The target is a sulfurtransferase from a Magnetococcales bacterium, possibly a single domain of the full protein. The site is an exposed β-strand, together with the loops and short helical stretches around it.

Target sequence: MNAVTAQELKSLINQSGVVLLDVREDEEVQKRPFEGVNLIHIPMQQVPANLKLLEDYKQIVVACVVGGRSAHVCEFLNTQGFDNVSNLIGGITAWEEQ

The binder is a 122-residue nanobody, which starts as: QVQLVESGGGSVQAGGSLRLSCAASGSISGINIIGWYRQAPGKQRELVAAIRSSGRISYADFVKGRFTISRDNAKNTVYLQMNSLKPEDTAVYYCKAVKRLGGTPGISSHYWGQGTQVTVSS

The two are predicted to dock like this:
Amino acid sequence: MNAVTAQELKSLINQSGVVLLDVREDEEVQKRPFEGVNLIHIPMQQVPANLKLLEDYKQIVVACVVGGRSAHVCEFLNTQGFDNVSNLIGGITAWEEQ
Amino acid sequence: QVQLVESGGGSVQAGGSLRLSCAASGSISGINIIGWYRQAPGKQRELVAAIRSSGRISYADFVKGRFTISRDNAKNTVYLQMNSLKPEDTAVYYCKAVKRLGGTPGISSHYWGQGTQVTVSS
């Protein structure tokens, strides 16, 4: 499982073709948005039906609150042939501590 | 992919006015909300104003009628007219767009501009 820290994401996220995939529920995103980060939001249970939305990125960093749900999504995406996915260690919680 | 470019920031004395612009380009079909956030040094980024594709507008309580958001659909540009500026309005102002994706509710992309500095001197 590929993983990145919040510090690493800060360096990566402005690079062309890198996207943050936020897999939290709508209410969680509304209450605690990733500020200043371009992202795609797909709640975890909706990811399997929306793989086409993820096809054109060089690197996908997957995030949730603390990293649990996003790790499961990374594993699923790997089984679907995505070799360019990484889990955000500590999720938005770690991101906010920067 | 959506690109947002802010302009119109600068320095102004208290009581003055500025007009910020946010030009959207790229794959802009499906943007359902666009608006302005600001971040002062040492503070969290906060919503200032937003306009939905429906035309509904939201303002933060601190705006108190001093700022007006508007949209020019032909130019794909959103404006923030800022009047009666106060030193506490000093911040970097960011444009944010939310684009609805696919036909499934709750799936979206979020895009930010690089920001424009607004400085209000007493």
């Amino acid at each position: 499982m590929n993983a990145v820290t919040a510090q690493e994401l800060k360096s990566l996220i402005n690079q062309s073709g890198v996207v943050l995939l936020d897999v939290r529920e709508d209410e969680e995103v509304q209450k605690r948005p990733f500020e200043g980060v371009n992202l795609i939001h797909i709640p975890m249970q909706q990811v399997p039906a929306n793989l086409k939305l993820l096809e054109d990125y060089k690197q996908i960093v997957v995030a949730c609150v603390v990293g649990g749900r996003s790790a499961h999504v990374c594993e699923f995406l790997n089984t679907q042939g995505f070799d360019n996915v990484s889990n955000l260690i500590g999720g938005i919680t770690a991101w906010e501590e920067q | 992919q959506v690109q947002l470019v802010e302009s119109g920031g600068g320095s102004v004395q208290a009581g003055g006015s500025l007009r910020l612009s946010c030009a959207a380009s790229g794959s802009i079909s499906g943007i359902n909300i666009i608006g302005w956030y600001r971040q002062a040094p040492g503070k969290q980024r906060e919503l200032v104003a937003a306009i939905r594709s429906s035309g509904r507008i939201s303002y933060a309580d601190f705006v108190k009628g001093r700022f007006t958001i508007s949209r020019d659909n032909a130019k794909n540009t959103v404006y923030l007219q800022m009047n009666s500026l106060k030193p506490e309005d000093t911040a970097v102002y960011y444009c944010k767009a939310v684009k609805r994706l696919g036909g499934t509710p709750g799936i979206s992309s979020h895009y930010w501009g690089q920001g424009t500095q607004v400085t209000v001197s007493s």

Residues are numbered sequentially along each chain, not by an antibody scheme. All structures and binding effects described here are predicted by computation, and none is measured in a laboratory.

In the starting complex, the binder's CDR3 runs alongside the target strand, with Ser108 and His110 making main-chain hydrogen bonds to the target's His41 and Leu39. The binder's framework residues Arg45 and Trp112 meet the target loop that begins at Glu35. Each design is compared with the parent, meaning the best design up to that point, and all mutations are in the binder's CDR3.

The first design is Y111G, which removes a tyrosine resting against the target's Asn38. It underperforms in silico. Gly111 makes no lasting contact, and the nanobody sits in a different pose. Glycine both gives up the ring and loosens the backbone, so it may leave this end of the paired strand poorly supported.

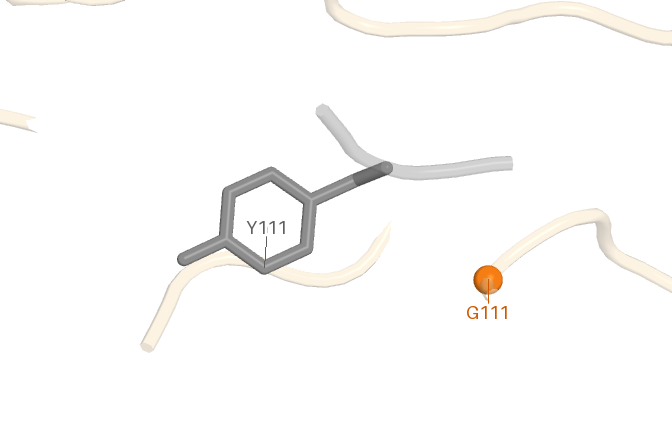
Y111G, with the old binder overlaid on the new pose; close-ups show the old side chain in gray, the new in orange and target residues in blue, though none is near enough here. In every panel, a dashed line is a polar contact in that particular model; a bond that most other predictions lack is treated as absent in the text.

P105A replaces a proline that only grazes the target's Gln46. The score is essentially unchanged, and the parent stays. Ala105 brushes the target's Asp26 instead, while the binder's Ile107 loses touch with Asn50. The proline ring seems dispensable here.

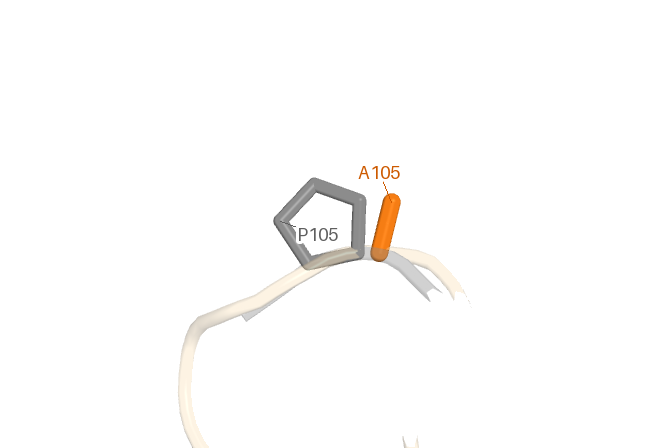
P105A, with no target residue close enough to draw.

Y111P puts proline in place of the tyrosine that lies on the target's Asn38. The result is a large predicted loss, and the model cannot place the binder reliably. Proline has no amide hydrogen and restricts the backbone, which probably distorts the strand between His110 and Trp112, two binder residues that hydrogen-bond to the target.

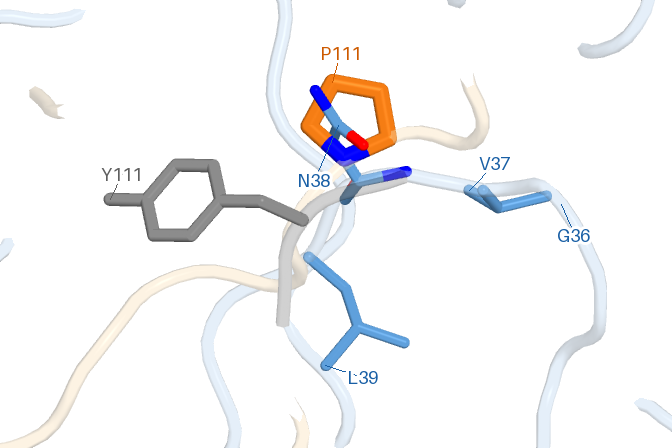
Y111P, shown with target residues Gly36, Val37, Asn38 and Leu39.

L101V/I107M changes two hydrophobic residues: Leu101 contacts the target's Ile40 and Leu53, and Ile107 lies against its Ile42, Gln46 and Asn50. The pair is level with the parent by the score and is not kept. Val101 retains both partners, and Met107 retains Ile42 and Asn50 but not Gln46. Both appear to be adequate nonpolar substitutes, although opposing effects could be cancelling.

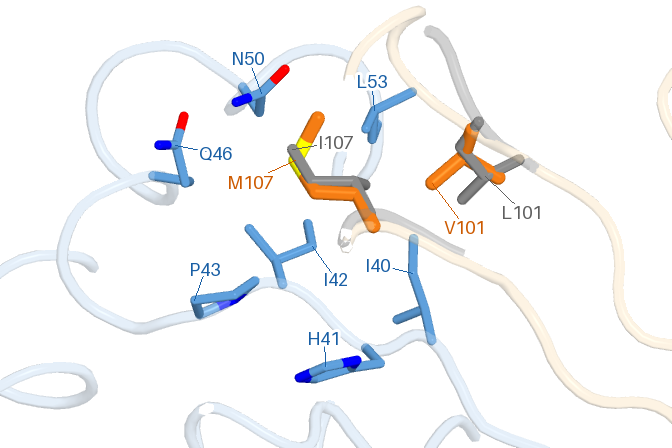
L101V/I107M, among target residues including Ile40, Ile42, Gln46, Asn50 and Leu53.

I107F brings an aromatic ring to the spot where isoleucine meets the target's Ile42, Gln46 and Asn50. By the model, this design is far less likely to bind. No dependable pose emerges. A plausible reading is that the rigid ring cannot fit between the target's strand and helix, where flexible methionine can adapt.

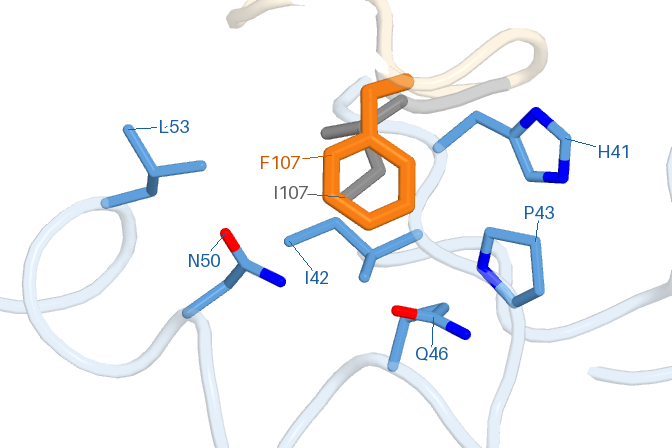
I107F, with the target's Ile42, Gln46, Asn50 and their neighbours.

G106H adds a side chain to a glycine whose only contact is a backbone hydrogen bond to the target's His41. It is inferior by the score. Yet His106 keeps that bond, hydrogen-bonds to the target's Asp26, and lies against both Asp26 and Pro43. The contacts do not account for the loss; perhaps accommodating a ring strains the loop.

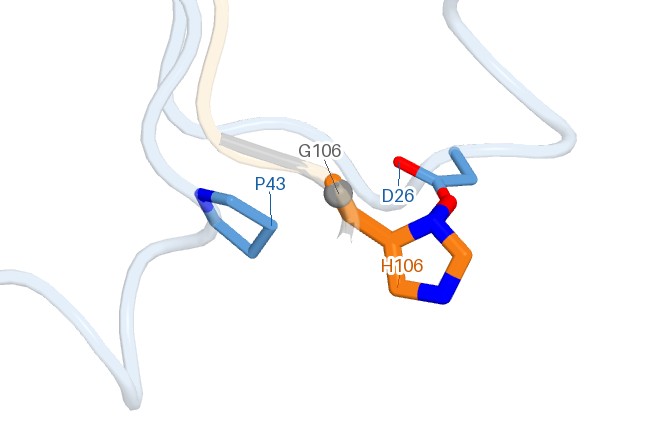
G106H, beside the target's Asp26 and Pro43.

S109I replaces a serine that only skims the target's Leu39 and Ile40. This is a predicted gain, and the design becomes the parent. Ile109 packs against Ile40, while the binder's Leu101 gives up its own contact with Ile40 and Tyr111 comes away from Asn38. Isoleucine is β-branched and favors strand conformations, so it probably supports the pairing while covering a hydrophobic side chain that serine cannot.

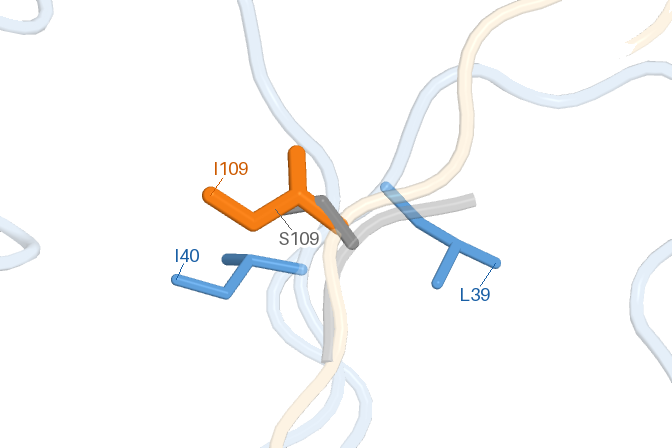
S109I, with the target's Leu39 and Ile40.

S108T adds a methyl group to the serine that pairs, main chain to main chain, with the target's His41. It performs about as well as the parent in silico and is not adopted. Thr108 preserves the pairing. Nearby, the binder's Ile107 reaches the target's Leu53, and Gly106 loses its bond to His41. Because position 108 binds through its backbone, either small side chain seems to serve.

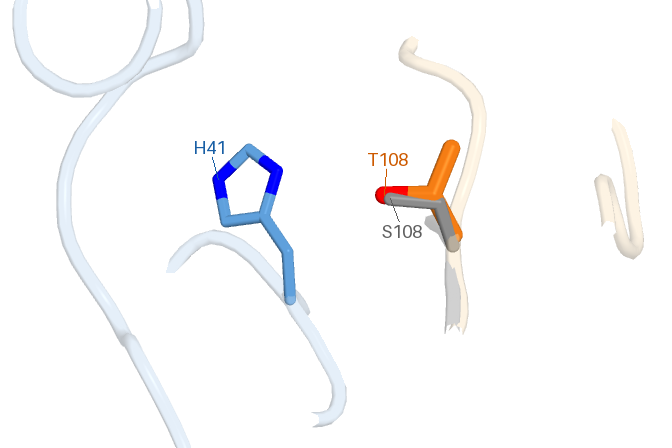
S108T, next to the target's His41.

I107L swaps the isoleucine on the target's Ile42, Gln46 and Asn50 for its isomer. It underperforms badly in silico. Leu107 still touches Ile42 and Gln46 but not Asn50, and a backbone hydrogen bond that the parent makes from Pro105 to the target's Gln46 disappears. With size and hydrophobicity nearly unchanged, shape is the likely cause: leucine branches one carbon further out and may seat poorly here.

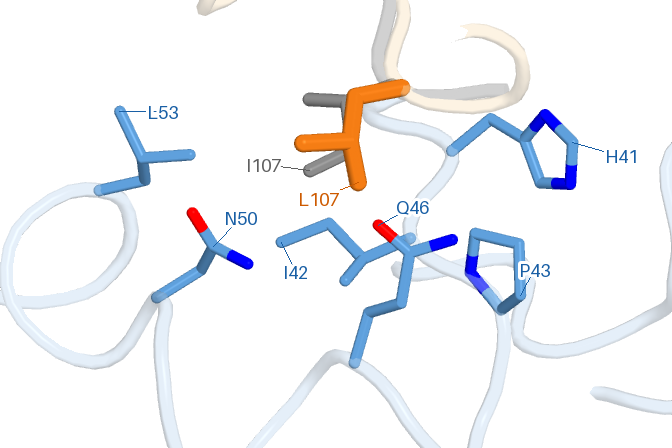
I107L, with target residues including Ile42, Gln46 and Asn50.

G106S places a small polar side chain on the glycine whose backbone bonds to the target's His41. The model finds no real difference, so the parent stands. Ser106 makes only glancing contact with the target's Asp26, His41 and Pro43. The binder's Thr104 gains a backbone hydrogen bond to Gln46, and Pro105 settles against Pro43 and Gln46. The loop seems to trade one set of contacts for a comparable one.

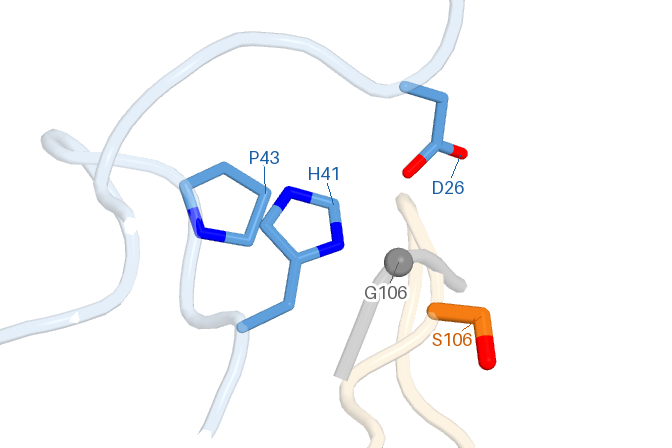
G106S, near the target's Asp26, His41 and Pro43.

I107T puts a smaller, polar, still β-branched residue where isoleucine contacts the target's Ile42, Gln46 and Asn50. The predicted loss is large. Thr107 hardly reaches His41, Ile42, Gln46 or Leu53, and new contacts from the binder's Leu101 to Ile40 and Thr104 to Gln46 do not compensate. Branching alone is evidently insufficient; the position probably needs enough nonpolar bulk to cover Ile42.

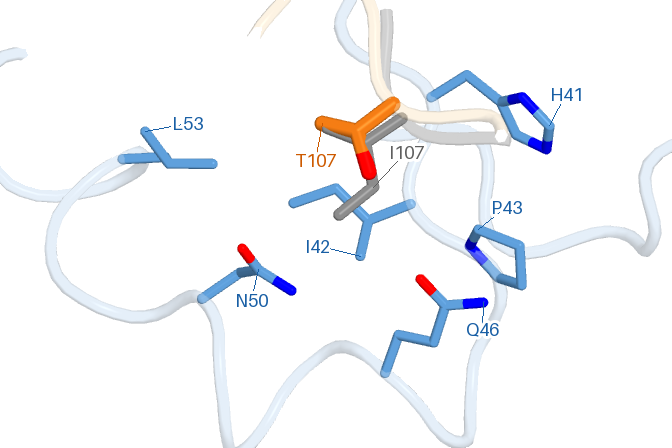
I107T, with the target's His41, Ile42, Gln46 and Leu53 among the residues drawn.

H110N alters a histidine that both pairs with the backbone of the target's Leu39 and packs against that residue. The design is much less likely to bind, by the model. Asn110 keeps both interactions and Thr104 picks up the target's Gln46, but the binder's Trp112 loses its backbone hydrogen bond to Asn38. Asparagine is a poorer strand former with less surface to offer, so this end of the pairing may loosen, though the contacts change little for so large a drop.

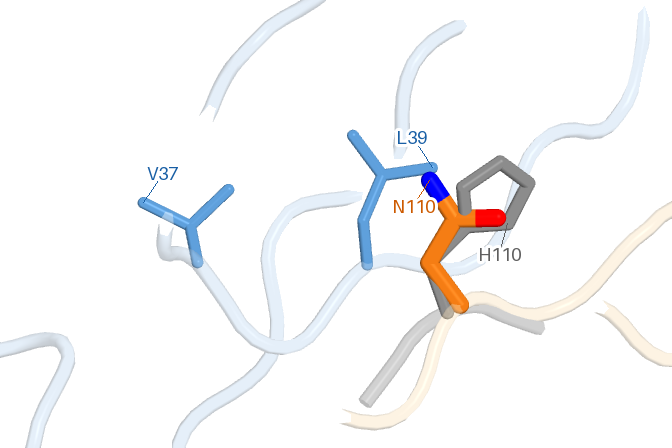
H110N, with the target's Val37 and Leu39.

G102S/G106S replaces two glycines: Gly102 has no persistent contact with the target, and Gly106 has its backbone bond to His41. The pair outperforms the parent in silico and takes its place. Ser102 still makes no steady contact. Ser106 now hydrogen-bonds to the target's Asp26, keeps the His41 bond and packs on Pro43, while the binder's Pro105 loses its bond to Gln46. Since G106S alone was neutral on the same parent, Ser102 appears to contribute, by itself or together with Ser106. It may limit the loop's flexibility and help present the Ser106 hydroxyl to the carboxylate.

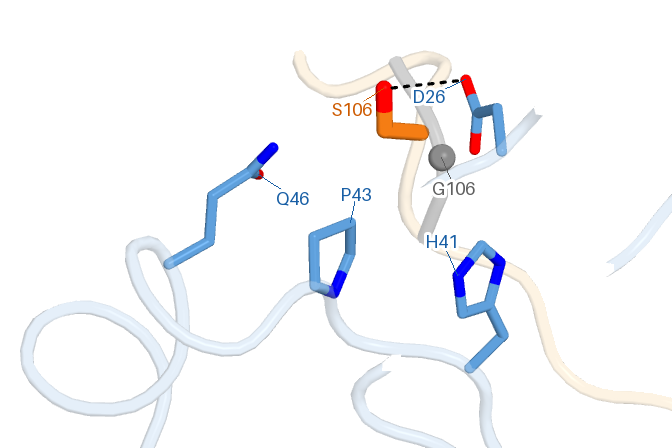
G106S from G102S/G106S, with the target's Asp26, His41, Pro43 and Gln46.

S106Y enlarges the serine that now engages the target's Asp26, His41 and Pro43. The outcome is a predicted loss. Tyr106 lies on Asp26 and Pro43 and keeps the backbone bond to His41, but makes no hydrogen bond to Asp26. That missing bond may not be the whole reason, since histidine made it and also lost ground. Taken together, the two suggest that a ring is too bulky here.

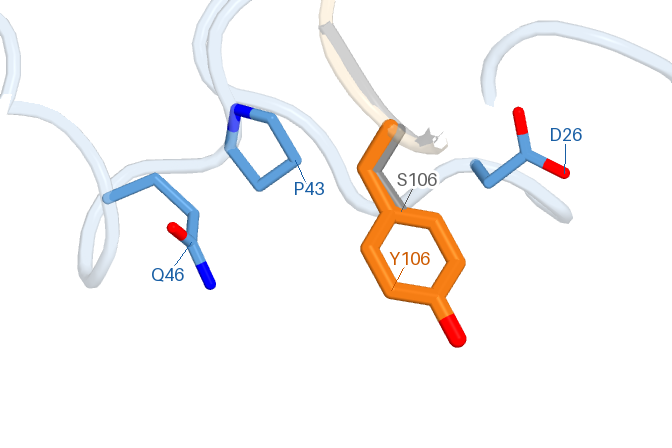
S106Y, with the target's Asp26, Pro43 and Gln46.

I107F/I109N changes both strand isoleucines, Ile107 on the target's Ile42, Gln46 and Asn50, and Ile109 on its Ile40. It is far inferior by the score, with no trustworthy pose. I107F alone did the same to the starting design, so the phenylalanine could be sufficient cause, and the effect of Asn109 cannot be separated out.

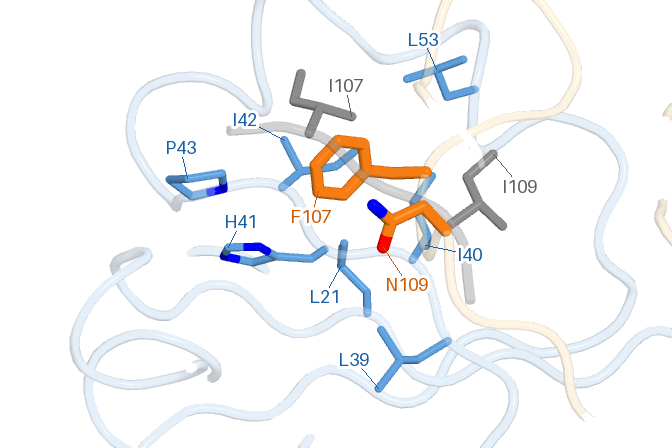
I107F/I109N, with target residues including Leu39, Ile40, Ile42 and Leu53.

I109S returns the isoleucine that covers the target's Ile40 to serine. By the model, binding becomes less likely. Ser109 again only skims Leu39 and Ile40, and the binder's Leu101 resumes its contact with Ile40 without making up the difference. The reversal supports the idea that this position benefits from its own hydrophobic contact, even with the two new serines in the loop.

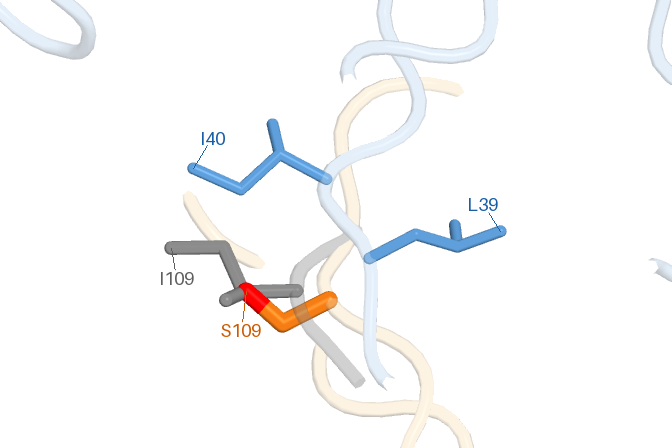
I109S, with the target's Leu39 and Ile40.

S108T/I109F changes the serine paired with the target's His41 and the isoleucine on its Ile40. The combination underperforms the parent in silico. Thr108 keeps the pairing, Phe109 touches both Ile40 and Leu53, and the binder's Ile107 also reaches Leu53. S108T was neutral on an earlier parent, which makes phenylalanine the likelier cause, though it is not tested alone. Its ring may fit less well than isoleucine despite reaching further.

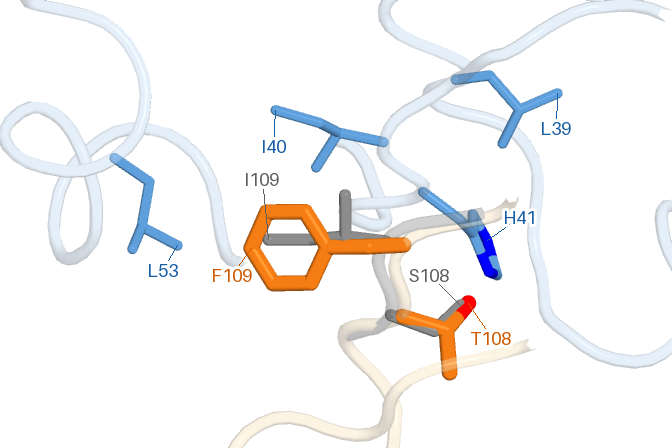
S108T/I109F, with the target's Leu39, Ile40, His41 and Leu53.

T104S trims a methyl group from a threonine in marginal contact with the target's Gln46. There is no appreciable predicted change, and the parent is retained. Ser104 brushes Gln46 just as lightly, so the methyl group seems to add little.

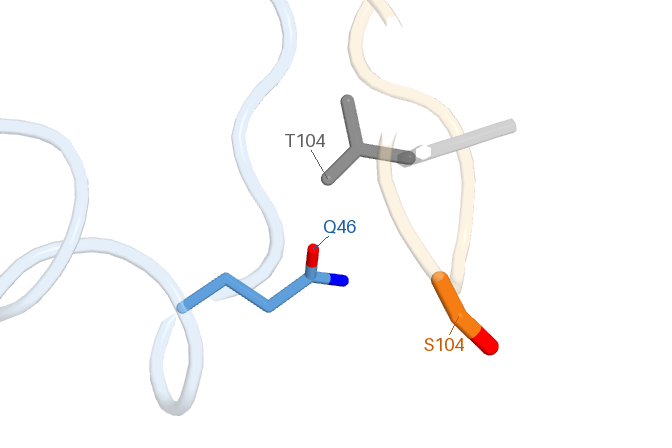
T104S, near the target's Gln46.

G103A adds a methyl group to a glycine that makes no stable contact with the target. The design is superior by the score and becomes the parent. Ala103 does not engage the target either. The binder's Pro105 now packs on Gln46, while Ser106 loses its backbone bond to His41 and its contact with Pro43. These shifts do not obviously explain the gain; alanine may narrow the loop's range of conformations and so lower the cost of ordering it.

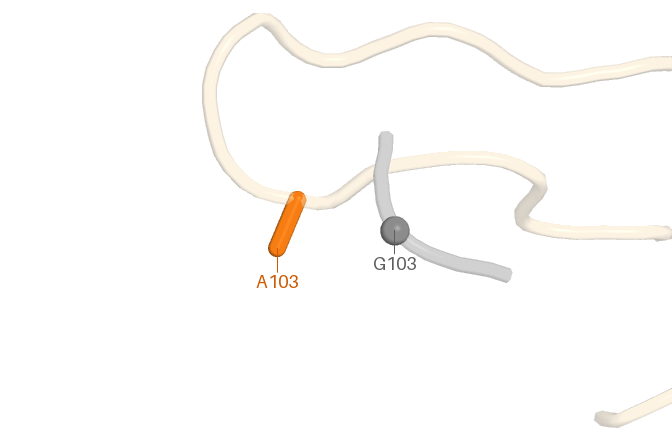
G103A, with the old binder overlaid on the new pose and no target residue near enough to draw.

That design is the best of the run. It carries G102S/G103A/G106S/S109I, has a confidently modelled interface, and is a large predicted gain over the start.

Final sequence: QVQLVESGGGSVQAGGSLRLSCAASGSISGINIIGWYRQAPGKQRELVAAIRSSGRISYADFVKGRFTISRDNAKNTVYLQMNSLKPEDTAVYYCKAVKRLSATPSISIHYWGQGTQVTVSS

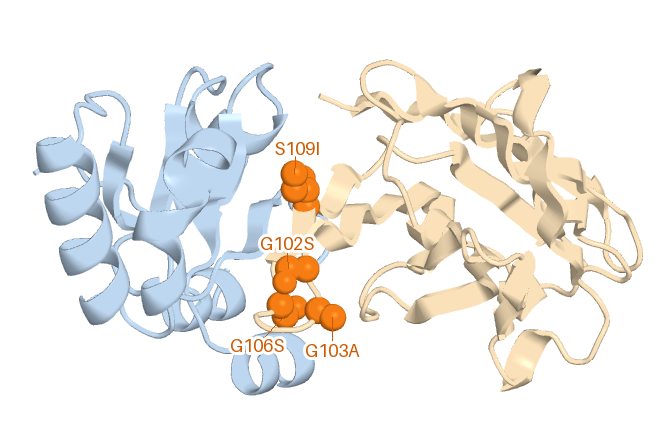
The final complex, with the target in pale blue, the binder in pale orange and the side chains that differ from the start as orange spheres.

For this target, the predictions favor a CDR3 that pairs with the exposed strand through the backbones of binder residues 108 and 110. Serine or threonine serves at 108, while histidine is strongly preferred to asparagine at 110. Isoleucine at 109 covers the target's Ile40 and does better than serine and, probably, phenylalanine. Around this core, the binder's Leu101 meets Leu53, Pro105 meets Gln46, Gln1 touches Tyr57, and Trp112 lies along Glu35 to Val37 with a backbone bond to Asn38.

Position 107 is very sensitive, even though it is not among the steady contacts of the final model. The predictions favor isoleucine there, tolerate methionine alongside Val101, and heavily penalize leucine, threonine and phenylalanine. They prefer a small residue at 106, where serine can hydrogen-bond to the target's Asp26, and disfavor rings there, as well as glycine or proline in place of Tyr111. Away from the target surface, they favor alanine over glycine at 103, and serine at 102 in company with Ser106, probably because a less flexible loop holds the binding strand ready.